# An antibody Fv against a DUF3489 domain protein

The target is a DUF3489 domain-containing protein from an uncultured Erythrobacter species: MSKKAKLIQLMKRKEGVSLADASKALEWQPHTVRAAISRLRKDGHAIELTNTAKGNRYVLKAGDDA

The starting antibody Fv has these heavy and light variable domains: VH: QVQLQESGPGLVEPSGTLSLTCAVSGGSVTSGHFWTWVRQTPGTGLEWIGEIYAGEYTFYNPSLKSRVTISVDKSKNQFSLKLSSVIAADTAAYYCARKGNDLTAFAYWGQGTLVTVSS VL: DIQMTQSPSSLSASVGDRVSITCRASQNIDDDLNWYQQKPGKAPKLLINAASTLQSGVPSRVSGSGSGTDFTLTISSLQSEDFATYYCQQYYSLPYTFGQGTKVEIK

Predicted starting complex, target first:
Amino acid sequence: MSKKAKLIQLMKRKEGVSLADASKALEWQPHTVRAAISRLRKDGHAIELTNTAKGNRYVLKAGDDA
Amino acid sequence: QVQLQESGPGLVEPSGTLSLTCAVSGGSVTSGHFWTWVRQTPGTGLEWIGEIYAGEYTFYNPSLKSRVTISVDKSKNQFSLKLSSVIAADTAAYYCARKGNDLTAFAYWGQGTLVTVSS
Amino acid sequence: DIQMTQSPSSLSASVGDRVSITCRASQNIDDDLNWYQQKPGKAPKLLINAASTLQSGVPSRVSGSGSGTDFTLTISSLQSEDFATYYCQQYYSLPYTFGQGTKVEIK
Repeated sequence: MSKKAKLIQLMKRKEGVSLADASKALEWQPHTVRAAISRLRKDGHAIELTNTAKGNRYVLKAGDDA
Repeated sequence: QVQLQESGPGLVEPSGTLSLTCAVSGGSVTSGHFWTWVRQTPGTGLEWIGEIYAGEYTFYNPSLKSRVTISVDKSKNQFSLKLSSVIAADTAAYYCARKGNDLTAFAYWGQGTLVTVSS
Repeated sequence: DIQMTQSPSSLSASVGDRVSITCRASQNIDDDLNWYQQKPGKAPKLLINAASTLQSGVPSRVSGSGSGTDFTLTISSLQSEDFATYYCQQYYSLPYTFGQGTKVEIK
């Protein structure tokens, strides 16, 4: 599984993933995680940064059906 | 509504390659959804094979990973399953499916197609 | 892999009976559990996601409960269309895994 696929897997969880947890799980620097997320957003993937009780988390949202 | 329909040969020789296609209508295979293959046998029950997210990122069951490929044909709005080096235990009903909008459960299913591995 | 174990494997019941099917996960899966119904020759039909969230068009006599490792599907008053096989499925981690099924038969 590529590290980008693993990032998608982490963000699709209901609670998403924090930058710190994604950085640790992928063995990437935080700026590398942010760059990968920026590229995914540029490619049209719906990724929201959501305030939760556990802090800010990146959450993958479903695309439109149309 | 999203609709899914499997197609492909129902008979595959041992050691050959199982090849199925799922036609999608009412949605796009490159949208931000997970396009999934599941199989079912009386012996092993329901088994998640793998899925492709947004036509690009693949996730495979480790039990099948060395033999499985899931891919997309954007121009035909289809996604496909290839399973190489098949054995009798790969005889099953094969379903394509998609998760609902909350990305939790398989809300949409094809009707299923039986694939038999026989000599 | 997370193993999902259903109980019982089969049951016989009459129209109007209350039936319960259990599903046990080999580790904590929070509420990341789905229930499906399947009739012979048909694809599975989603009934419940997130342990207890009833899908649109599913009759209110069907309900789900549980969290962690122990989950229950209940049909409060069995109808003729409820004779089918029921499967639980976890989506907490990959690979997604299904229970072995519970066949509900007419007595």

## The site

The antibody covers the target's first helix, a strand carrying Leu60, and nearby loops. Ile8 and Leu60 offer a hydrophobic patch, Lys12, Arg13 and Lys14 form a basic stretch, and the tail runs through Gly63 to the acidic Asp64 and Asp65.

Antibody residues are labelled heavy or light and numbered sequentially along each chain, while unlabelled residues belong to the target. Every structure and outcome here is a prediction, with no affinity measurement behind it.

## The heavy loops, the tail and the first helix

The first mutant combines heavy His33 to Arg with heavy Lys99 to His. The histidine hydrogen-bonds to Asp65 and the Gly63 backbone, while the lysine sits near the similarly charged Lys12. Predicted affinity is far higher, and this becomes the best design so far. Heavy Arg33 keeps the backbone bond and forms a salt bridge with Asp65, and heavy His99 just grazes Ala62. An added attraction and a relieved repulsion probably help, though their shares cannot be separated.

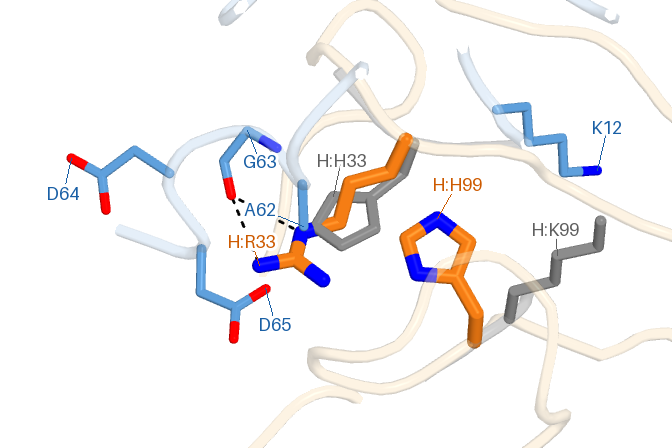
Heavy His33 to Arg and heavy Lys99 to His near Lys12 and Ala62 through Asp65, with old side chains gray, new ones orange and target residues blue. Only one of the repeated predictions is pictured each time, with dashes for its possible hydrogen bonds; the text goes by what most predictions agree on, which may be fewer bonds.

Next come heavy Glu56 to Ile and light Pro95 to Lys, at positions with no lasting hold on the target. Computed binding is essentially unchanged, and the pair is left behind. Neither replacement engages the target either.

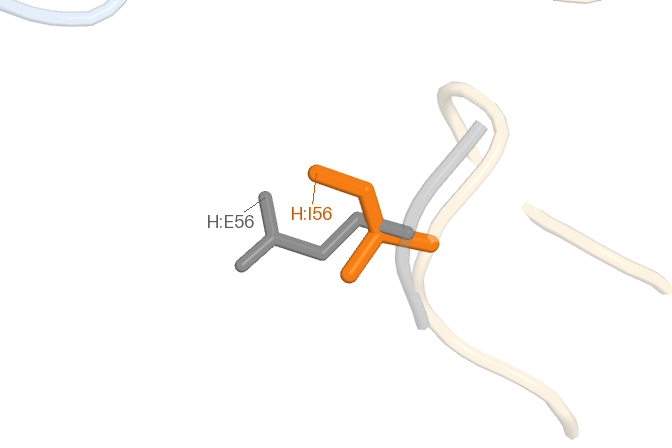
Heavy Glu56 to Ile, with no target residue near enough to draw.

Heavy Gly27 to Pro is paired with heavy Phe59 to Leu. The glycine brushes Asp65, and the phenylalanine rests against Met1, Ala5 and Ile8. This mutant ranks worse. The leucine meets Met1 and Gln9 but leaves Ala5 and Ile8, while the proline still brushes Asp65. Altered helix packing or a stiffened CDR-H1 could be responsible.

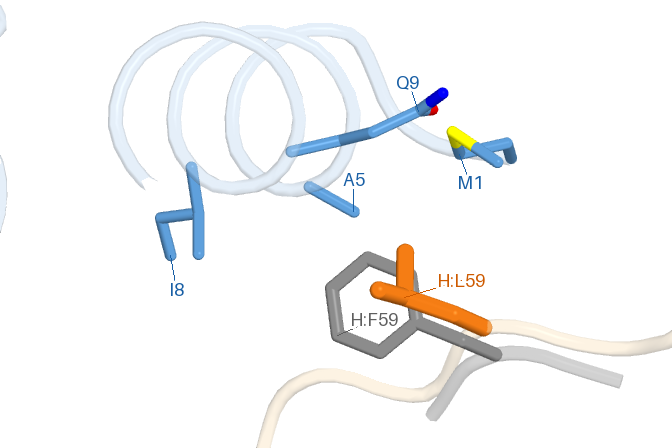
Heavy Phe59 to Leu beside Met1, Ala5, Ile8 and Gln9.

Heavy Phe34 lies against Ile8, Lys12 and Leu60, and light Tyr92 makes a backbone hydrogen bond to Arg13. With heavy Phe34 to Gly and light Tyr92 to Leu, computed binding goes down sharply. The glycine touches nothing, the leucine only skims Arg13, and light Tyr96 loses its hydrogen bond to Lys12. A cavity over the hydrophobic patch is the likeliest cause.

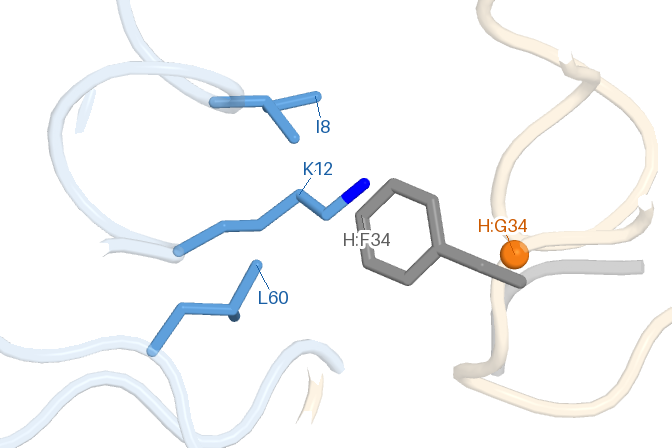
Heavy Phe34 to Gly facing Ile8, Lys12 and Leu60.

The next mutant carries heavy Gly32 to Ser, heavy Thr104 to Tyr and light Ser52 to Asn. The glycine bonds backbone to backbone with Gly63, the threonine grazes Lys12, and light Ser52 is out of contact. It ranks about level with the best design so far and is not kept. Heavy Ser32 trades Gly63 for hydrogen bonds to His45 and the Gly44 backbone. Heavy Tyr104 bonds to the Lys12 backbone and lies along Lys12 and Lys14, while the asparagine stays unengaged. New contacts evidently do not guarantee a gain.

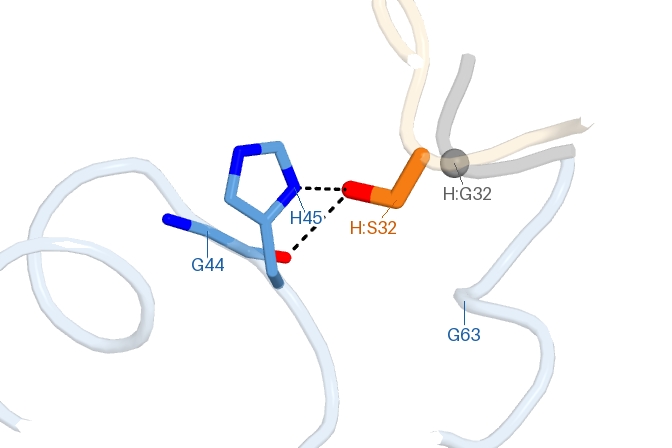
Heavy Gly32 to Ser among Gly44, His45 and Gly63.

## CDR-H3, the light chain and the basic stretch

Heavy Phe59 to Ala comes with light Tyr91 to Arg and light Tyr92 to Trp. The old residues respectively cover the first helix, make no contact, and bond to Arg13. Predicted affinity holds roughly steady, and nothing is carried forward. The alanine hardly reaches the helix, the tryptophan disengages, and the arginine sits near positive Lys14. Meanwhile, heavy Glu51 gains a hydrogen bond to Gln9 and heavy Arg33 meets Ala62, which may compensate. The heavy Phe59 ring appears dispensable here.

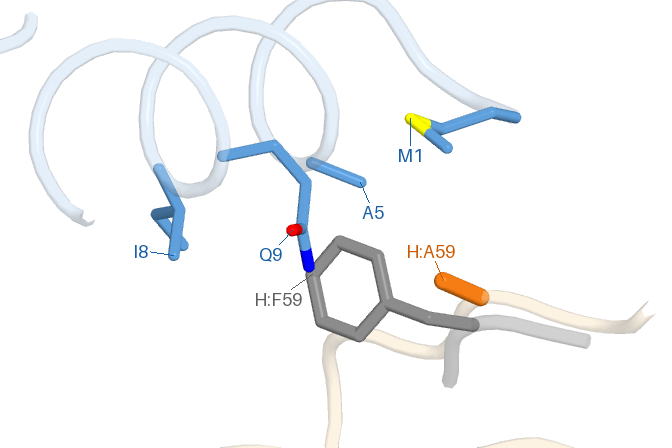
Heavy Phe59 to Ala opposite Met1, Ala5, Ile8 and Gln9.

Heavy Leu103 nestles among Lys12, Leu60, Lys61 and Ala62, and light Asp32 lightly touches Arg13 and Lys14. The combination of heavy Leu103 to Ile and light Asp32 to Asn is disfavored by the calculation. The isoleucine loses Lys61, and the asparagine bonds to the Lys14 backbone. Earlier branching may spoil the fit, or the basic stretch may miss the negative charge.

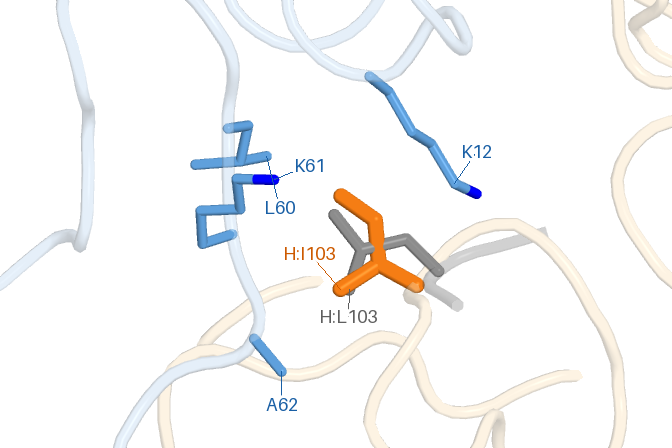
Heavy Leu103 to Ile among Lys12, Leu60, Lys61 and Ala62.

Heavy Arg98 to Asn, light Tyr92 to Phe and light Tyr96 to Ile replace residues that bond to Asp65, Arg13 and Lys12, respectively. Predicted affinity is lower. The asparagine loses the salt bridge, the phenylalanine leans on Arg13 without bonding, and the isoleucine scarcely meets Lys12. The lost polar interactions plausibly account for the drop.

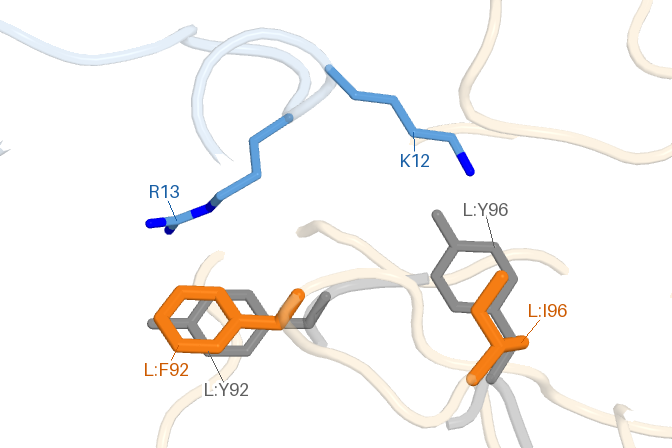
Light Tyr92 to Phe and light Tyr96 to Ile beside Lys12 and Arg13.

Another mutant revisits the partners of Asp65 and Arg13 with heavy Arg98 to Trp and light Tyr92 to Asn. Computed binding goes down. The tryptophan makes no stable contact and the asparagine only brushes Arg13, although heavy His99 now bonds to Lys12. Both mutants lacking heavy Arg98 fall behind, suggesting that its salt bridge matters.

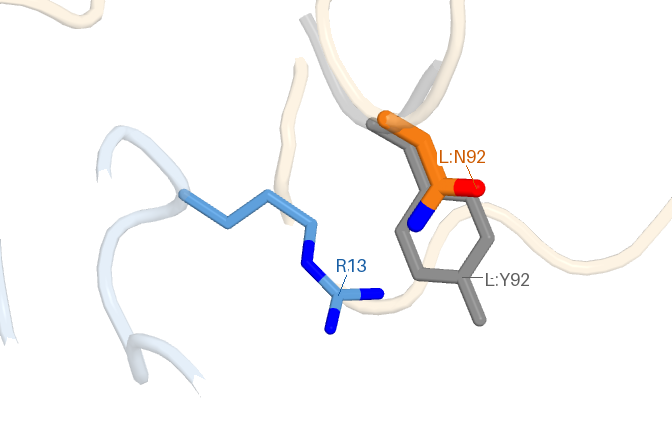
Light Tyr92 to Asn next to Arg13.

Heavy Glu51 to Gln, heavy Leu103 to Gln and heavy Thr104 to Tyr all surround Lys12. The glutamate forms a salt bridge with it, the leucine packs between it and Ala62, and the threonine grazes it. The calculation strongly disfavors this mutant. Heavy Gln51 merely skims Gln9, heavy Gln103 hydrogen-bonds to Lys12 and the Leu60 backbone, and heavy Tyr104 again bonds to the Lys12 backbone. Those bonds apparently cannot replace a charge pair and a nonpolar side chain.

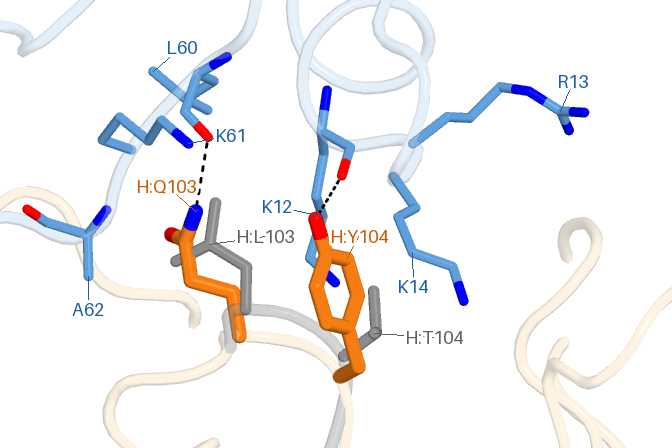
Heavy Leu103 to Gln and heavy Thr104 to Tyr near Lys12 through Lys14 and Leu60 through Ala62.

## CDR-H1 and the edges of the site

Heavy Ser31 brushes Asp64, and light Asp31 forms a salt bridge with Lys14. After heavy Ser31 to Trp and light Asp31 to Asn, the ranking hardly moves, so neither is kept. The tryptophan just reaches Asp65, and the asparagine lets go of Lys14. That salt bridge may be too exposed to contribute much.

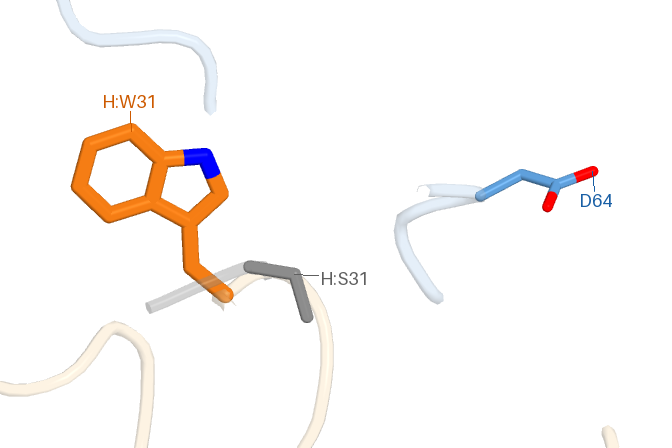
Heavy Ser31 to Trp near Asp64.

Heavy Ser31 to Gln, heavy Phe59 to Arg and light Asp32 to Ser alter residues touching Asp64, the first helix and the basic stretch, respectively. Predicted affinity is much lower. The glutamine bonds to the Asp64 backbone and the arginine to Gln9, but the serine makes no contact and heavy Gly32 loses its bond to Gly63. Adding positive charge and removing negative charge near a lysine-rich helix is probably costly.

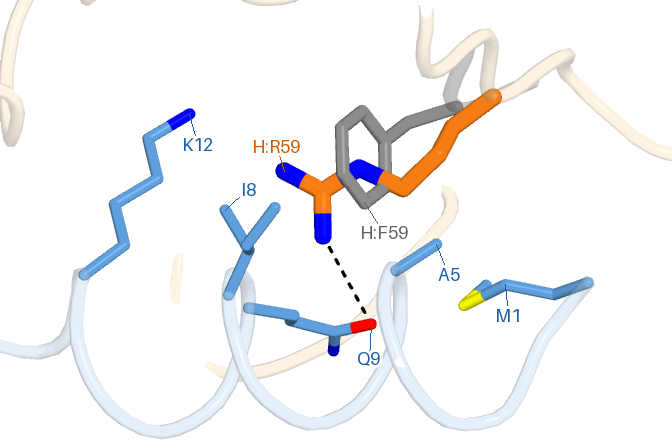
Heavy Phe59 to Arg alongside Met1, Ala5, Ile8, Gln9 and Lys12.

The following mutant has heavy Gly32 to Ala, heavy Arg33 to Ala and heavy Phe59 to Leu. The glycine and arginine hold the tail, and the phenylalanine covers the helix. It ranks far worse. Heavy Ala32 preserves the Gly63 bond, and the leucine exchanges Ile8 for Gln9. Heavy Ala33 releases both Gly63 and Asp65, making it the main suspect.

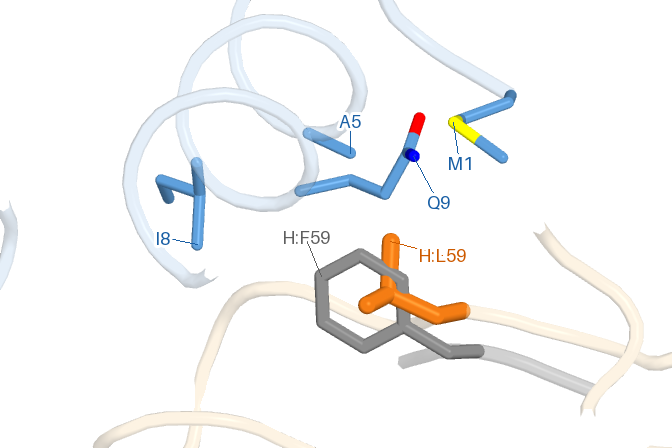
Heavy Phe59 to Leu against Met1, Ala5, Ile8 and Gln9.

Heavy Arg33 to Tyr, heavy Leu103 to Thr and light Asp31 to Lys replace the salt-bridge partners of Asp65 and Lys14, plus the leucine beside Leu60. Computed binding goes down steeply. The tyrosine lies along Ala62, Gly63 and Asp64, and heavy Arg98 also loses its bridge to Asp65. The threonine bonds to the Lys12 backbone but leaves Leu60 and Lys61, and the lysine finds no partner. Losses at both the tail and the patch probably add up.

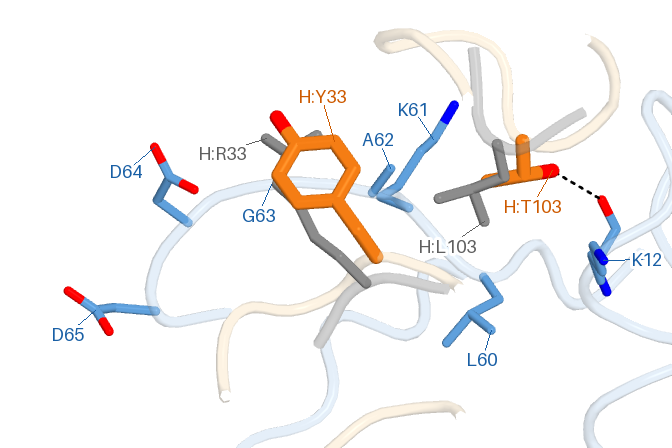
Heavy Leu103 to Thr and heavy Arg33 to Tyr near Lys12 and Leu60 through Asp65.

Heavy Gly32 to Ser and heavy Thr104 to Tyr return, now with light Pro95 to Lys. The glycine bonds to Gly63, the threonine grazes Lys12, and the proline has no contact. The calculation favors this mutant, which becomes the best design so far with all three mutations. Heavy Ser32 bonds to Gly44 and His45 and this time retains Gly63, while heavy Tyr104 engages Lys12 and Lys14 as before. Light Leu94 gains contact with Lys12, and heavy Phe34 slips off Ile8.

Light Lys95 itself stays clear of the target, so it may act by reshaping CDR-L3. Each of these mutations has appeared in a neutral mutant, and the contacts only partly explain the difference.

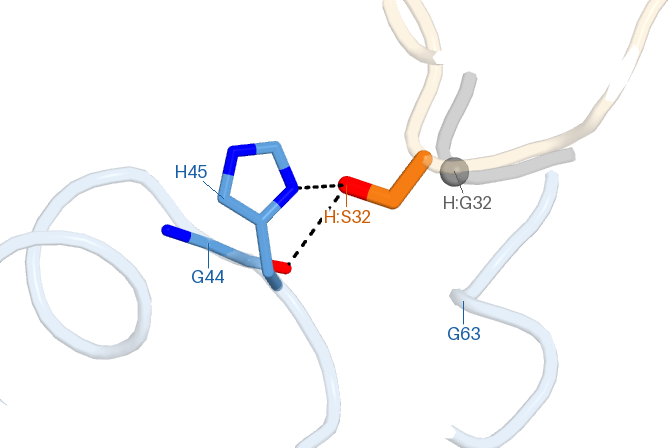
Heavy Gly32 to Ser with Gly44, His45 and Gly63.

On this background come heavy Arg33 to Tyr and heavy Phe34 to Trp. The arginine holds Gly63 and Asp65, and the phenylalanine covers Lys12 and Leu60. Predicted affinity is lower. The tryptophan extends to Ile8, but the tyrosine only rests on Gly63, and heavy Ser32 loses its bond to His45. The missing salt bridge again seems a likely cause.

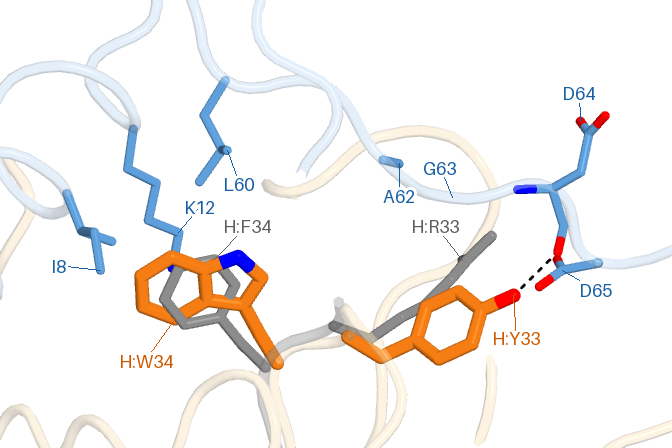
Heavy Arg33 to Tyr and heavy Phe34 to Trp near Ile8, Lys12, Leu60 and Ala62 through Asp65.

Light Asp30 sits near the likewise negative Glu15, and light Tyr92 by now has no stable contact. With light Asp30 to Gly and light Tyr92 to Asp, computed binding stays about the same, and the mutations are not adopted. Neither new residue touches the target, and the repulsion was perhaps weak to begin with.

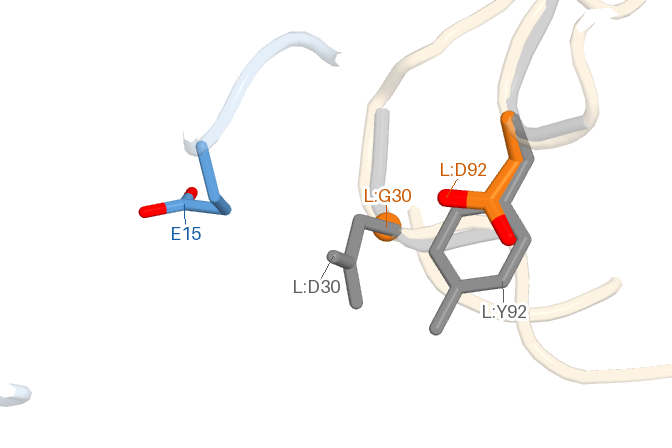
Light Asp30 to Gly and light Tyr92 to Asp, with Glu15 drawn.

## The whole interface

The best design overall carries heavy Gly32 to Ser, heavy His33 to Arg, heavy Lys99 to His, heavy Thr104 to Tyr and light Pro95 to Lys. It ranks far better than the start, and its interface is predicted with confidence.

Its sequence is: VH: QVQLQESGPGLVEPSGTLSLTCAVSGGSVTSSRFWTWVRQTPGTGLEWIGEIYAGEYTFYNPSLKSRVTISVDKSKNQFSLKLSSVIAADTAAYYCARHGNDLYAFAYWGQGTLVTVSS VL: DIQMTQSPSSLSASVGDRVSITCRASQNIDDDLNWYQQKPGKAPKLLINAASTLQSGVPSRVSGSGSGTDFTLTISSLQSEDFATYYCQQYYSLKYTFGQGTKVEIK

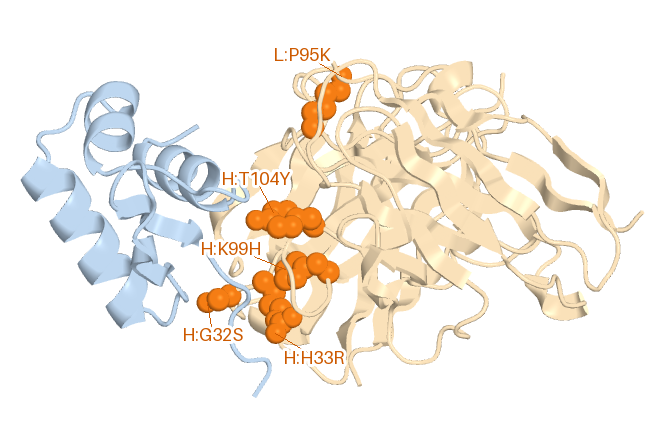
The final complex, with the target pale blue, the antibody pale orange and side chains that differ from the start as orange spheres.

Because mutations always came in groups, the preferences at individual positions are inferences. At the tail, the predictions favor arginines at heavy 33 and heavy 98, both pairing with Asp65. Over Leu60, they favor nonpolar bulk from heavy Phe34 and heavy Leu103. Heavy Tyr53 and heavy Tyr57 cover Ile8 but were never varied.

Around Lys12, the favored arrangement has acidic heavy Glu51, a hydrogen bond from light Tyr96, and histidine in place of lysine at heavy 99. Heavy Ser32 and heavy Tyr104 extend the hydrogen bonding, though they bring a predicted gain only in the mutant that also carries light Lys95. Light 30 and light 92 look tolerant.

The predictions argue against releasing Asp65, hollowing out the hydrophobic patch or making it polar, and removing the charge partner of Lys12. Extra hydrogen bonds do not appear to repay those losses.